# Tuning an antibody against an Aminobacter DUF982 protein

The target is a DUF982 domain-containing protein from Aminobacter, or possibly one domain of it: MEFRPSIWVKEGDFAFFAIASVRDAIDFLDAWPSGKRNSFYYLAANSLQSAVAGAIEPAEARDVFEIFCRETGILVEAKMLD

The starting binder is an antibody Fv: VH: QVQLVQSGAEVKKPGSSVKVSCKASGGIVINLAISWVRQAPGQGLEWMGWIFLIFNTVNYAQKFQGRVIITADESSNTAYMELNSLKSEDTAVYYCAKHELDFDSSRGLLSLTEMDIWGQGTMVTVSS VL: DIVLTQTPLSLPVSLGDQASISCRSSQSLVDSNGNTKLHWYLQKPGQSPKLLIYKASNRESGVPDRFSGSGSGTDFTLKISRVEAEDLGVYFCSQSTHDGPLTFGAGTKLELK

The two are predicted to dock like this:
Amino acid sequence: MEFRPSIWVKEGDFAFFAIASVRDAIDFLDAWPSGKRNSFYYLAANSLQSAVAGAIEPAEARDVFEIFCRETGILVEAKMLD
Amino acid sequence: QVQLVQSGAEVKKPGSSVKVSCKASGGIVINLAISWVRQAPGQGLEWMGWIFLIFNTVNYAQKFQGRVIITADESSNTAYMELNSLKSEDTAVYYCAKHELDFDSSRGLLSLTEMDIWGQGTMVTVSS
Amino acid sequence: DIVLTQTPLSLPVSLGDQASISCRSSQSLVDSNGNTKLHWYLQKPGQSPKLLIYKASNRESGVPDRFSGSGSGTDFTLKISRVEAEDLGVYFCSQSTHDGPLTFGAGTKLELK
């Protein structure tokens, strides 16, 4: 269940994570602080579970997860990485 | 081997701006993570911020937020640091330096680490 | 912010002496990958800083083997086994962990007695 391309997110000031799959995105959300889980978090989490169940394509879950990353301010646009 | 060559010394009045350049050679600036670090006369080193164009990302130290602008231009292979609203305490040597990168493929983690190549420094003097 | 405390701030030596410089961090500098993000730089008079030791104990290319770094967690040491004239200057420790700004120790001036 691969993301094409990967979604890159920032980790603090000096590091970046590559989210390359539905599983990677689920694992990332599971580590997300419970006190910061907003409506975008739950939309992304639900879409990723729907992709695991085969109800939607991974690309659709990727799009919803990307919105979560953008709205929380962690999304980065990579020019040459994938 | 990467080299960083900075623009020449500048004398500025309080309230003005300065823009220091940092030209890369032996490497492409878009592939470099570049920090700016300053050193007031007789003082230690102070980190100002960094740029990494692959991620189109710029971070500023909180002290400089709102006064510093860090950019890079791919066509000239040059990074820039602009400091606005200059004060006498901004008198310092300004350095650019590139970071090495660590990549952990098992975790998908890319991180910046040591600054292995430094520019020669640019003296900026702010006096009335 | 991670505070790095260097001791001593001034270290007078004679050529050929052994020198030892300490850097203590307010927090562990081991990142999630197990890397120790503590680095040592030398700034010779009138020059920019140059990397000596990265990730606590690794000598940068071209650095003489009389330089060695050690330590883990929060306590780090730079040693020079036999000081030469070219080693005089100010030594800075620095950290580059994931969180907060990059920070430096105040520096240790290695100078002739």

The site centres on a target hairpin running from Trp8 to Ala18, with Asp13 and Phe14 in its turn, and extends to the stretch around Val76 and Lys79. The antibody meets it mainly through CDR-H2, CDR-H3 and CDR-L3.

Every structure and outcome here is a computer prediction, with nothing measured in an assay. Numbering runs sequentially along each chain. Binder residues are marked heavy or light, and all others belong to the target.

## Round 1

The interface after heavy Ser111Phe + light Gly100Asp + light Leu102Ile is predicted to be less stable. The variant has no reliable pose, so explanations are guesses. Phenylalanine may be too bulky where heavy Ser111 sits against Ala15, and the new aspartate could repel nearby Asp13.

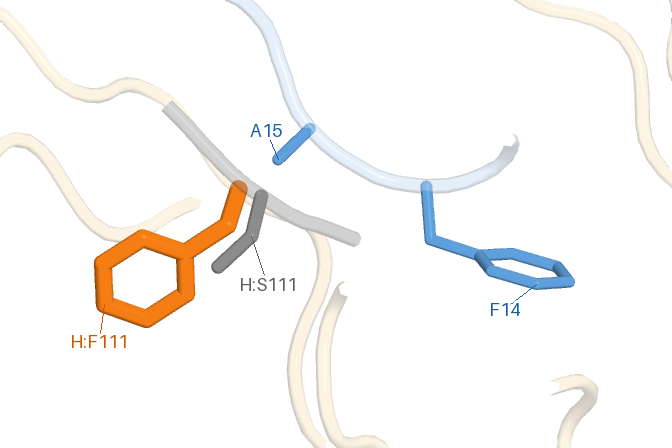
Heavy Ser111Phe beside Phe14 and Ala15, with the old side chain gray, the new one orange and target residues blue. Here and below, any dashes link polar atoms that lie close in one sampled model; the description keeps to bonds found in a majority of the models.

## Round 2

Predicted binding under heavy Phe55Val + heavy Asn59Arg is badly impaired, and no convincing pose emerges. In the current lead, heavy Phe55 lies across Trp8, Phe16, Val76 and Ala78, a hydrophobic patch that valine may be too short to cover. The arginine also replaces a residue that hydrogen-bonds to Asp13's backbone.

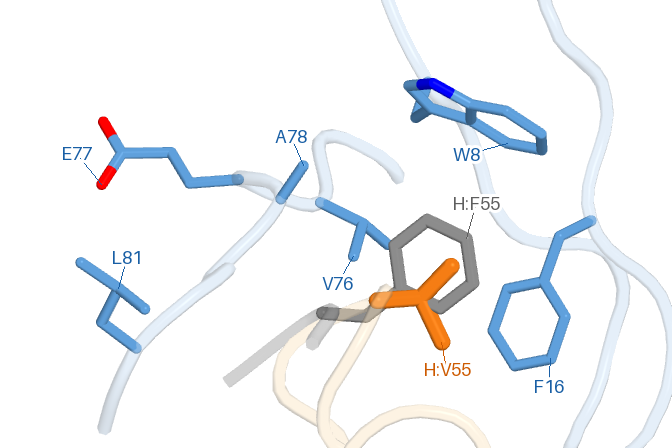
Heavy Phe55Val among Trp8, Phe16, Val76 and Ala78.

## Round 3

Given heavy Phe103Tyr + heavy Leu109Pro + light Gly100Thr, the model expects diminished binding. Heavy Phe103 and light Gly100 only graze the target, whereas heavy Leu109 rests on Phe17. Proline could distort CDR-H3 where it pairs with the target's strand, but the pose is too uncertain to tell.

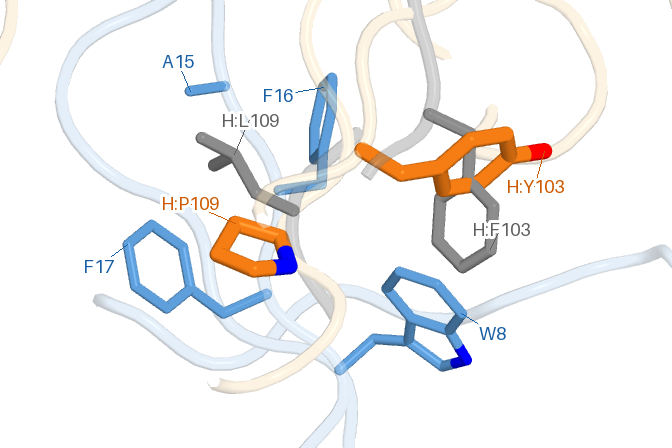
Heavy Leu109Pro and Phe103Tyr with Trp8, Ala15, Phe16 and Phe17.

## Round 4

The heavy Ile54Pro + heavy Asn59Tyr + light Leu102Asp variant, modelled with the target, seems about as good a binder as the current lead, which stays.

Heavy Pro54 trades a backbone hydrogen bond to Lys79 for contact with Leu81. Heavy Tyr59 gives up the bond to Asp13 and leans on Asp13 and Phe14. Light Asp102 leaves Phe14, while light Pro101 moves onto it. These gains may offset the losses, which include heavy Leu112's backbone bond to Phe14.

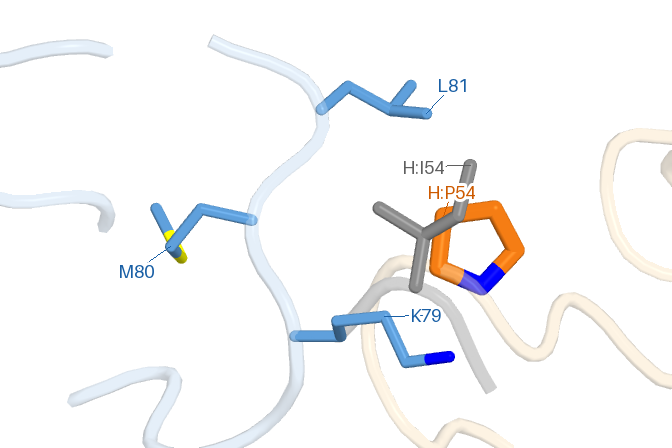
Heavy Ile54Pro near Lys79, Met80 and Leu81.

## Round 5

With heavy Asn56Tyr + heavy Leu109Arg, the binder's predicted hold stays about the same, and neither mutation is kept. Heavy Tyr56 reaches Glu77 and Lys79, where asparagine made no steady contact. Heavy Arg109 still covers Phe17 and adds a salt bridge to Glu11, but heavy Thr57 loses Phe16. New contacts do not guarantee a better design.

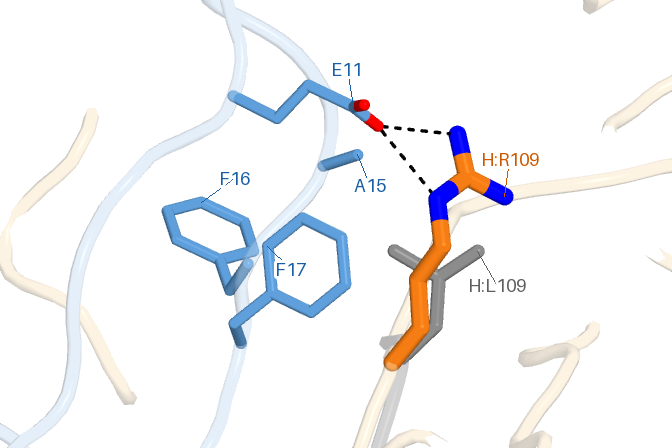
Heavy Leu109Arg beside Glu11, Ala15, Phe16 and Phe17.

## Round 6

Heavy Phe55Met + heavy Gly108Lys + light His98Gln strengthens predicted binding, and this variant becomes the current lead.

Heavy Lys108 keeps glycine's backbone bond to Ala18, while its side chain lies along Ala18 and Ala20 and forms a salt bridge with Asp24. Flexible heavy Met55 covers the same patch as phenylalanine. Light Gln98 retains the backbone bond to Asp13 but leaves Ala15, which heavy Leu109 now touches along with Glu11. The salt bridge is an appealing explanation, though no mutation is tested alone.

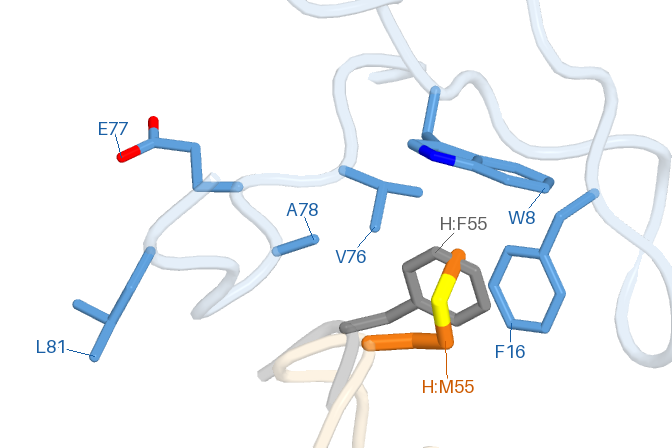
Heavy Phe55Met among Trp8, Phe16, Val76 and Ala78.

## Round 7

The modelled interface after heavy Leu109Ile + light Gly100Ser is far less stable, with no trustworthy pose. Heavy Leu109 spans Glu11, Ala15 and Phe17, and isoleucine, which branches closer to the backbone, may fit poorly there. Alternatively, CDR-L3 may need glycine's flexibility beside the target's turn.

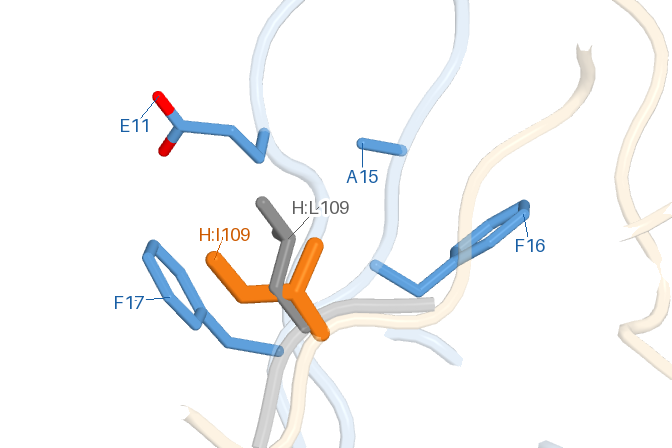
Heavy Leu109Ile beside Glu11, Ala15, Phe16 and Phe17.

## Round 8

Computed binding under heavy Asn56Gly + heavy Thr57Asn is severely impaired, and the binder cannot be placed with confidence. Heavy Asn56 only brushes Glu77, but heavy Thr57 sits on Phe16. Asparagine may cover that ring poorly, or the glycine may loosen CDR-H2.

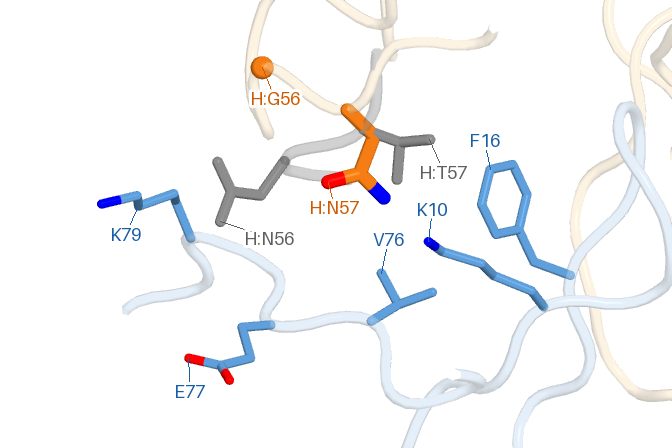
Heavy Thr57Asn and Asn56Gly, laid onto the earlier design's pose, near Phe16, Val76, Glu77 and Lys79.

## Round 9

Given heavy Ile54Phe + heavy Leu110Ile + heavy Leu112Ser, the model expects weaker binding. All three positions keep their backbone hydrogen bonds, but heavy Ile110 loses side-chain contact with Phe16, and heavy Ser112 no longer covers Phe14. Heavy Trp50's bond to Asp13 also goes. New polar contacts to Glu11, from heavy Arg107 and light Ser32, apparently cannot make up the difference.

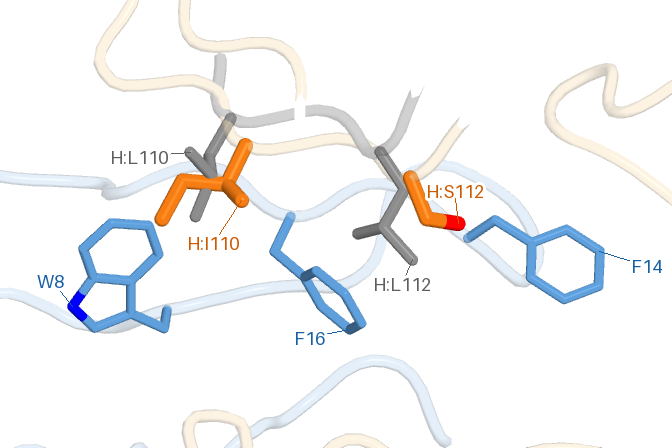
Heavy Leu110Ile and Leu112Ser with Trp8, Phe14 and Phe16.

## Round 10

The heavy Ile54Lys + heavy Thr57Glu variant appears a stronger binder in the modelled complex and takes over as the current lead. Heavy Lys54 preserves the backbone bond to Lys79 and the contact with Met80. Heavy Glu57 stays on Phe16 and also reaches Val76, presumably using its longer carbon stem. Neither forms a salt bridge with the target, so the contacts offer only a partial explanation.

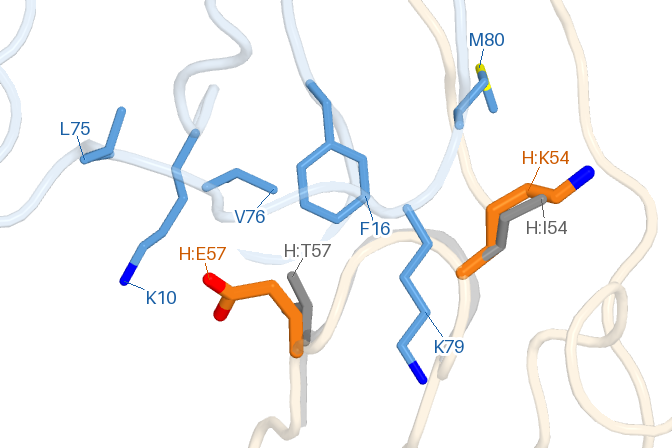
Heavy Ile54Lys and Thr57Glu near Phe16, Val76, Lys79 and Met80.

## Round 11

With heavy Met55Ile + light Ser96Tyr, the predicted hold loosens sharply. Heavy Ile55 keeps Phe16 and Val76 and picks up Leu81, but loses Trp8 and Ala78. Heavy Glu57 also slips off Phe16. Light Tyr96 presses on Phe14, which serine hardly reached. Together with round 2, this suggests that β-branched side chains suit heavy 55 poorly, although both rounds carry another mutation.

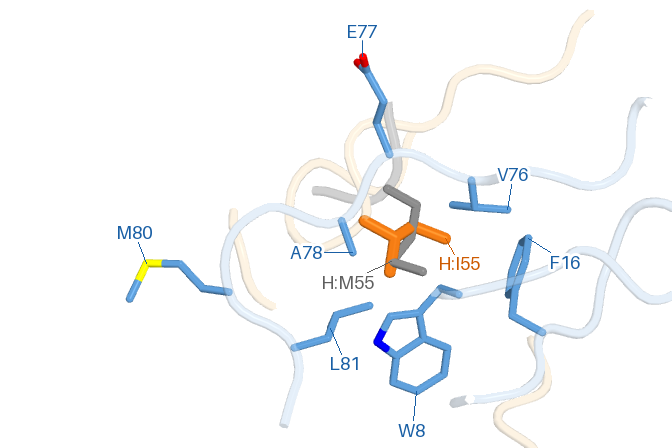
Heavy Met55Ile among Trp8, Phe16, Val76, Ala78 and Leu81.

## Round 12

Heavy Arg107Leu + heavy Leu112Ile greatly weakens predicted binding and leaves no dependable pose. Heavy Arg107 only skims Phe17, while heavy Leu112 both covers Phe14 and bonds to its backbone. Leucine's shape may matter there, or losing the arginine may unsettle CDR-H3.

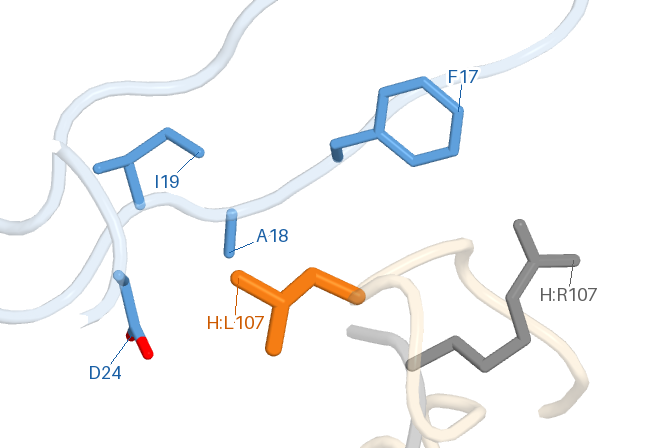
Heavy Arg107Leu near Phe17, Ala18, Ile19 and Asp24.

## Round 13

The interface after heavy Leu109Phe + light Asp99Glu is computed to be much less stable. Heavy Phe109 keeps Ala15 and Phe17 but loses Glu11. Light Asp99 hydrogen-bonds to Asp13's backbone despite their like charges, whereas the longer glutamate merely grazes Gly12. Heavy Trp50 and heavy Asn59 lose their bonds to that backbone too, so a disrupted grip on the turn is a plausible cause.

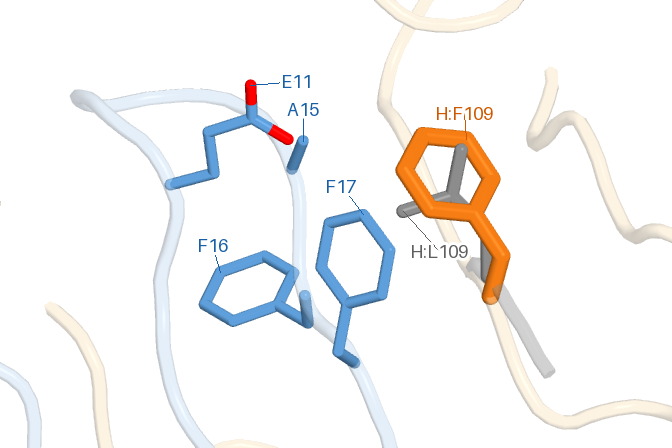
Heavy Leu109Phe beside Glu11, Ala15, Phe16 and Phe17.

## Round 14

Predicted binding under heavy Asn56Ala + heavy Glu57Ile + light Asp99Lys is strongly impaired. Lysine might seem a natural partner for Asp13, but it replaces the aspartate that bonds to that residue's backbone. Isoleucine also changes the shape resting on Phe16 and Val76. Without a credible pose, the causes cannot be separated.

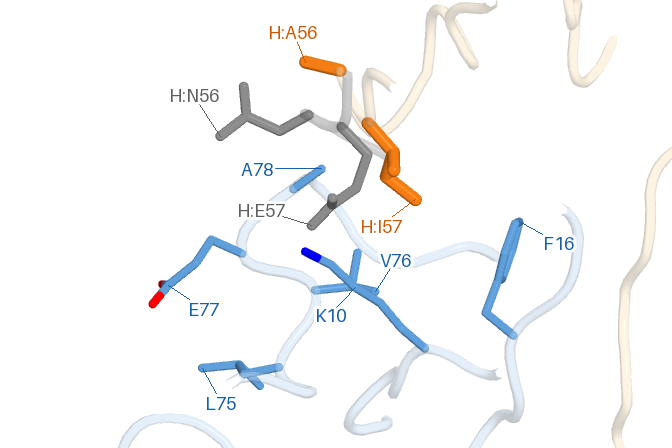
Heavy Glu57Ile and Asn56Ala near Phe16, Val76, Glu77 and Ala78.

## Round 15

Given heavy Ile30Lys + heavy Glu57Leu, the model expects reduced binding. Heavy Leu57 touches Phe16 and Val76 just as glutamate does, so extra hydrophobicity brings no evident reward. Heavy 30 remains at the fringe of Lys79, but heavy Glu74 loses its salt bridge to that residue, perhaps because the new lysine adds positive charge nearby.

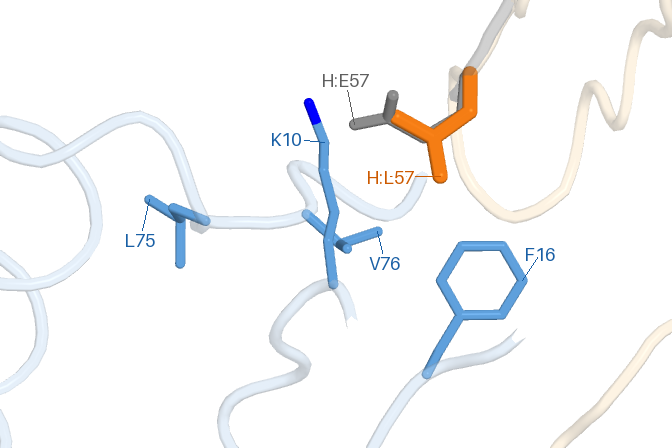
Heavy Glu57Leu near Lys10, Phe16, Leu75 and Val76.

## Round 16

The light Ser32Thr + light Ser96Asn variant, modelled with the target, seems a stronger binder and becomes the current lead. Both serines made only glancing contact. Now light Thr32 in CDR-L1 hydrogen-bonds to Glu11, and light Asn96 settles against Phe14. These modest enlargements may close gaps without disturbing their neighbours.

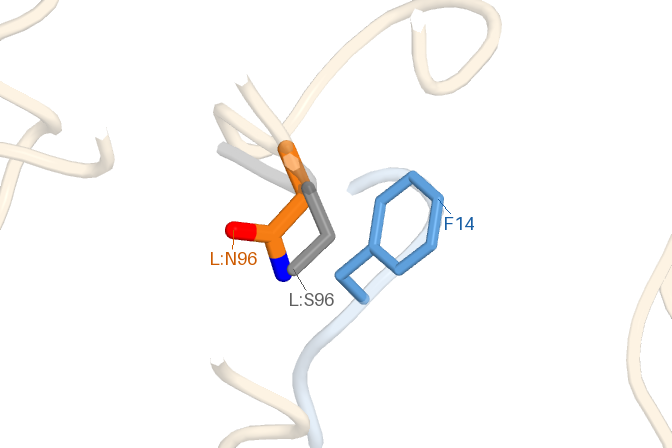
Light Ser96Asn beside Phe14.

## The final design

The best design overall comes from round 16: VH: QVQLVQSGAEVKKPGSSVKVSCKASGGIVINLAISWVRQAPGQGLEWMGWIFLKMNEVNYAQKFQGRVIITADESSNTAYMELNSLKSEDTAVYYCAKHELDFDSSRKLLSLTEMDIWGQGTMVTVSS VL: DIVLTQTPLSLPVSLGDQASISCRSSQSLVDTNGNTKLHWYLQKPGQSPKLLIYKASNRESGVPDRFSGSGSGTDFTLKISRVEAEDLGVYFCSQNTQDGPLTFGAGTKLELK

It carries heavy Ile54Lys + Phe55Met + Thr57Glu + Gly108Lys and light Ser32Thr + Ser96Asn + His98Gln. It is predicted to bind far better than the starting antibody, with a confidently modelled interface.

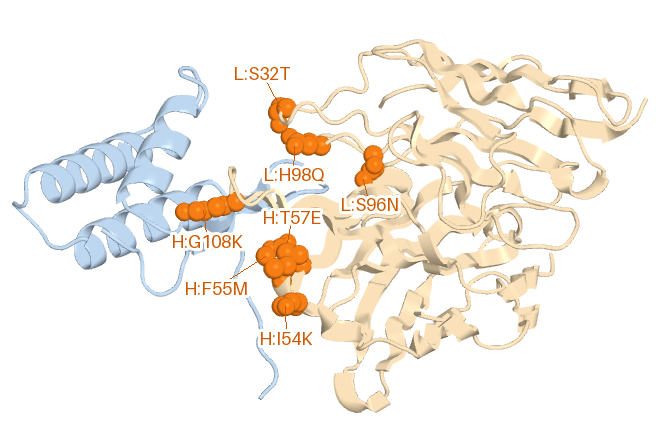
The final complex, with the target pale blue, the binder pale orange and side chains that differ from the start as orange spheres.

## What this target wants

The predictions favor a CDR-H3 that pairs with the target's strand, with heavy 108, 110 and 112 bonding to the backbones of Ala18, Phe16 and Phe14. Lysine at heavy 108 reaches Asp24, and leucines at heavy 109, 110 and 112 cover Phe17, Trp8 and Phe14. Arginine also appears tolerated at heavy 109.

On the patch formed by Trp8, Phe16 and Val76, they favor methionine or phenylalanine at heavy 55, with glutamate at heavy 57 and the rings of heavy Trp50 and Phe52 alongside. At the turn, they favor hydrogen bonds to Asp13 from heavy Trp50, heavy Asn59 and CDR-L3. Heavy Trp47, light Leu102 and light Asn96 enclose Phe14, while light Thr32 bonds to Glu11.

The changes to avoid are β-branched residues at heavy 55, 109, 110 and 112, and replacements for light Asp99 or Gly100. Each comes with weaker predicted binding, but always alongside other mutations, so these are warnings about likely causes.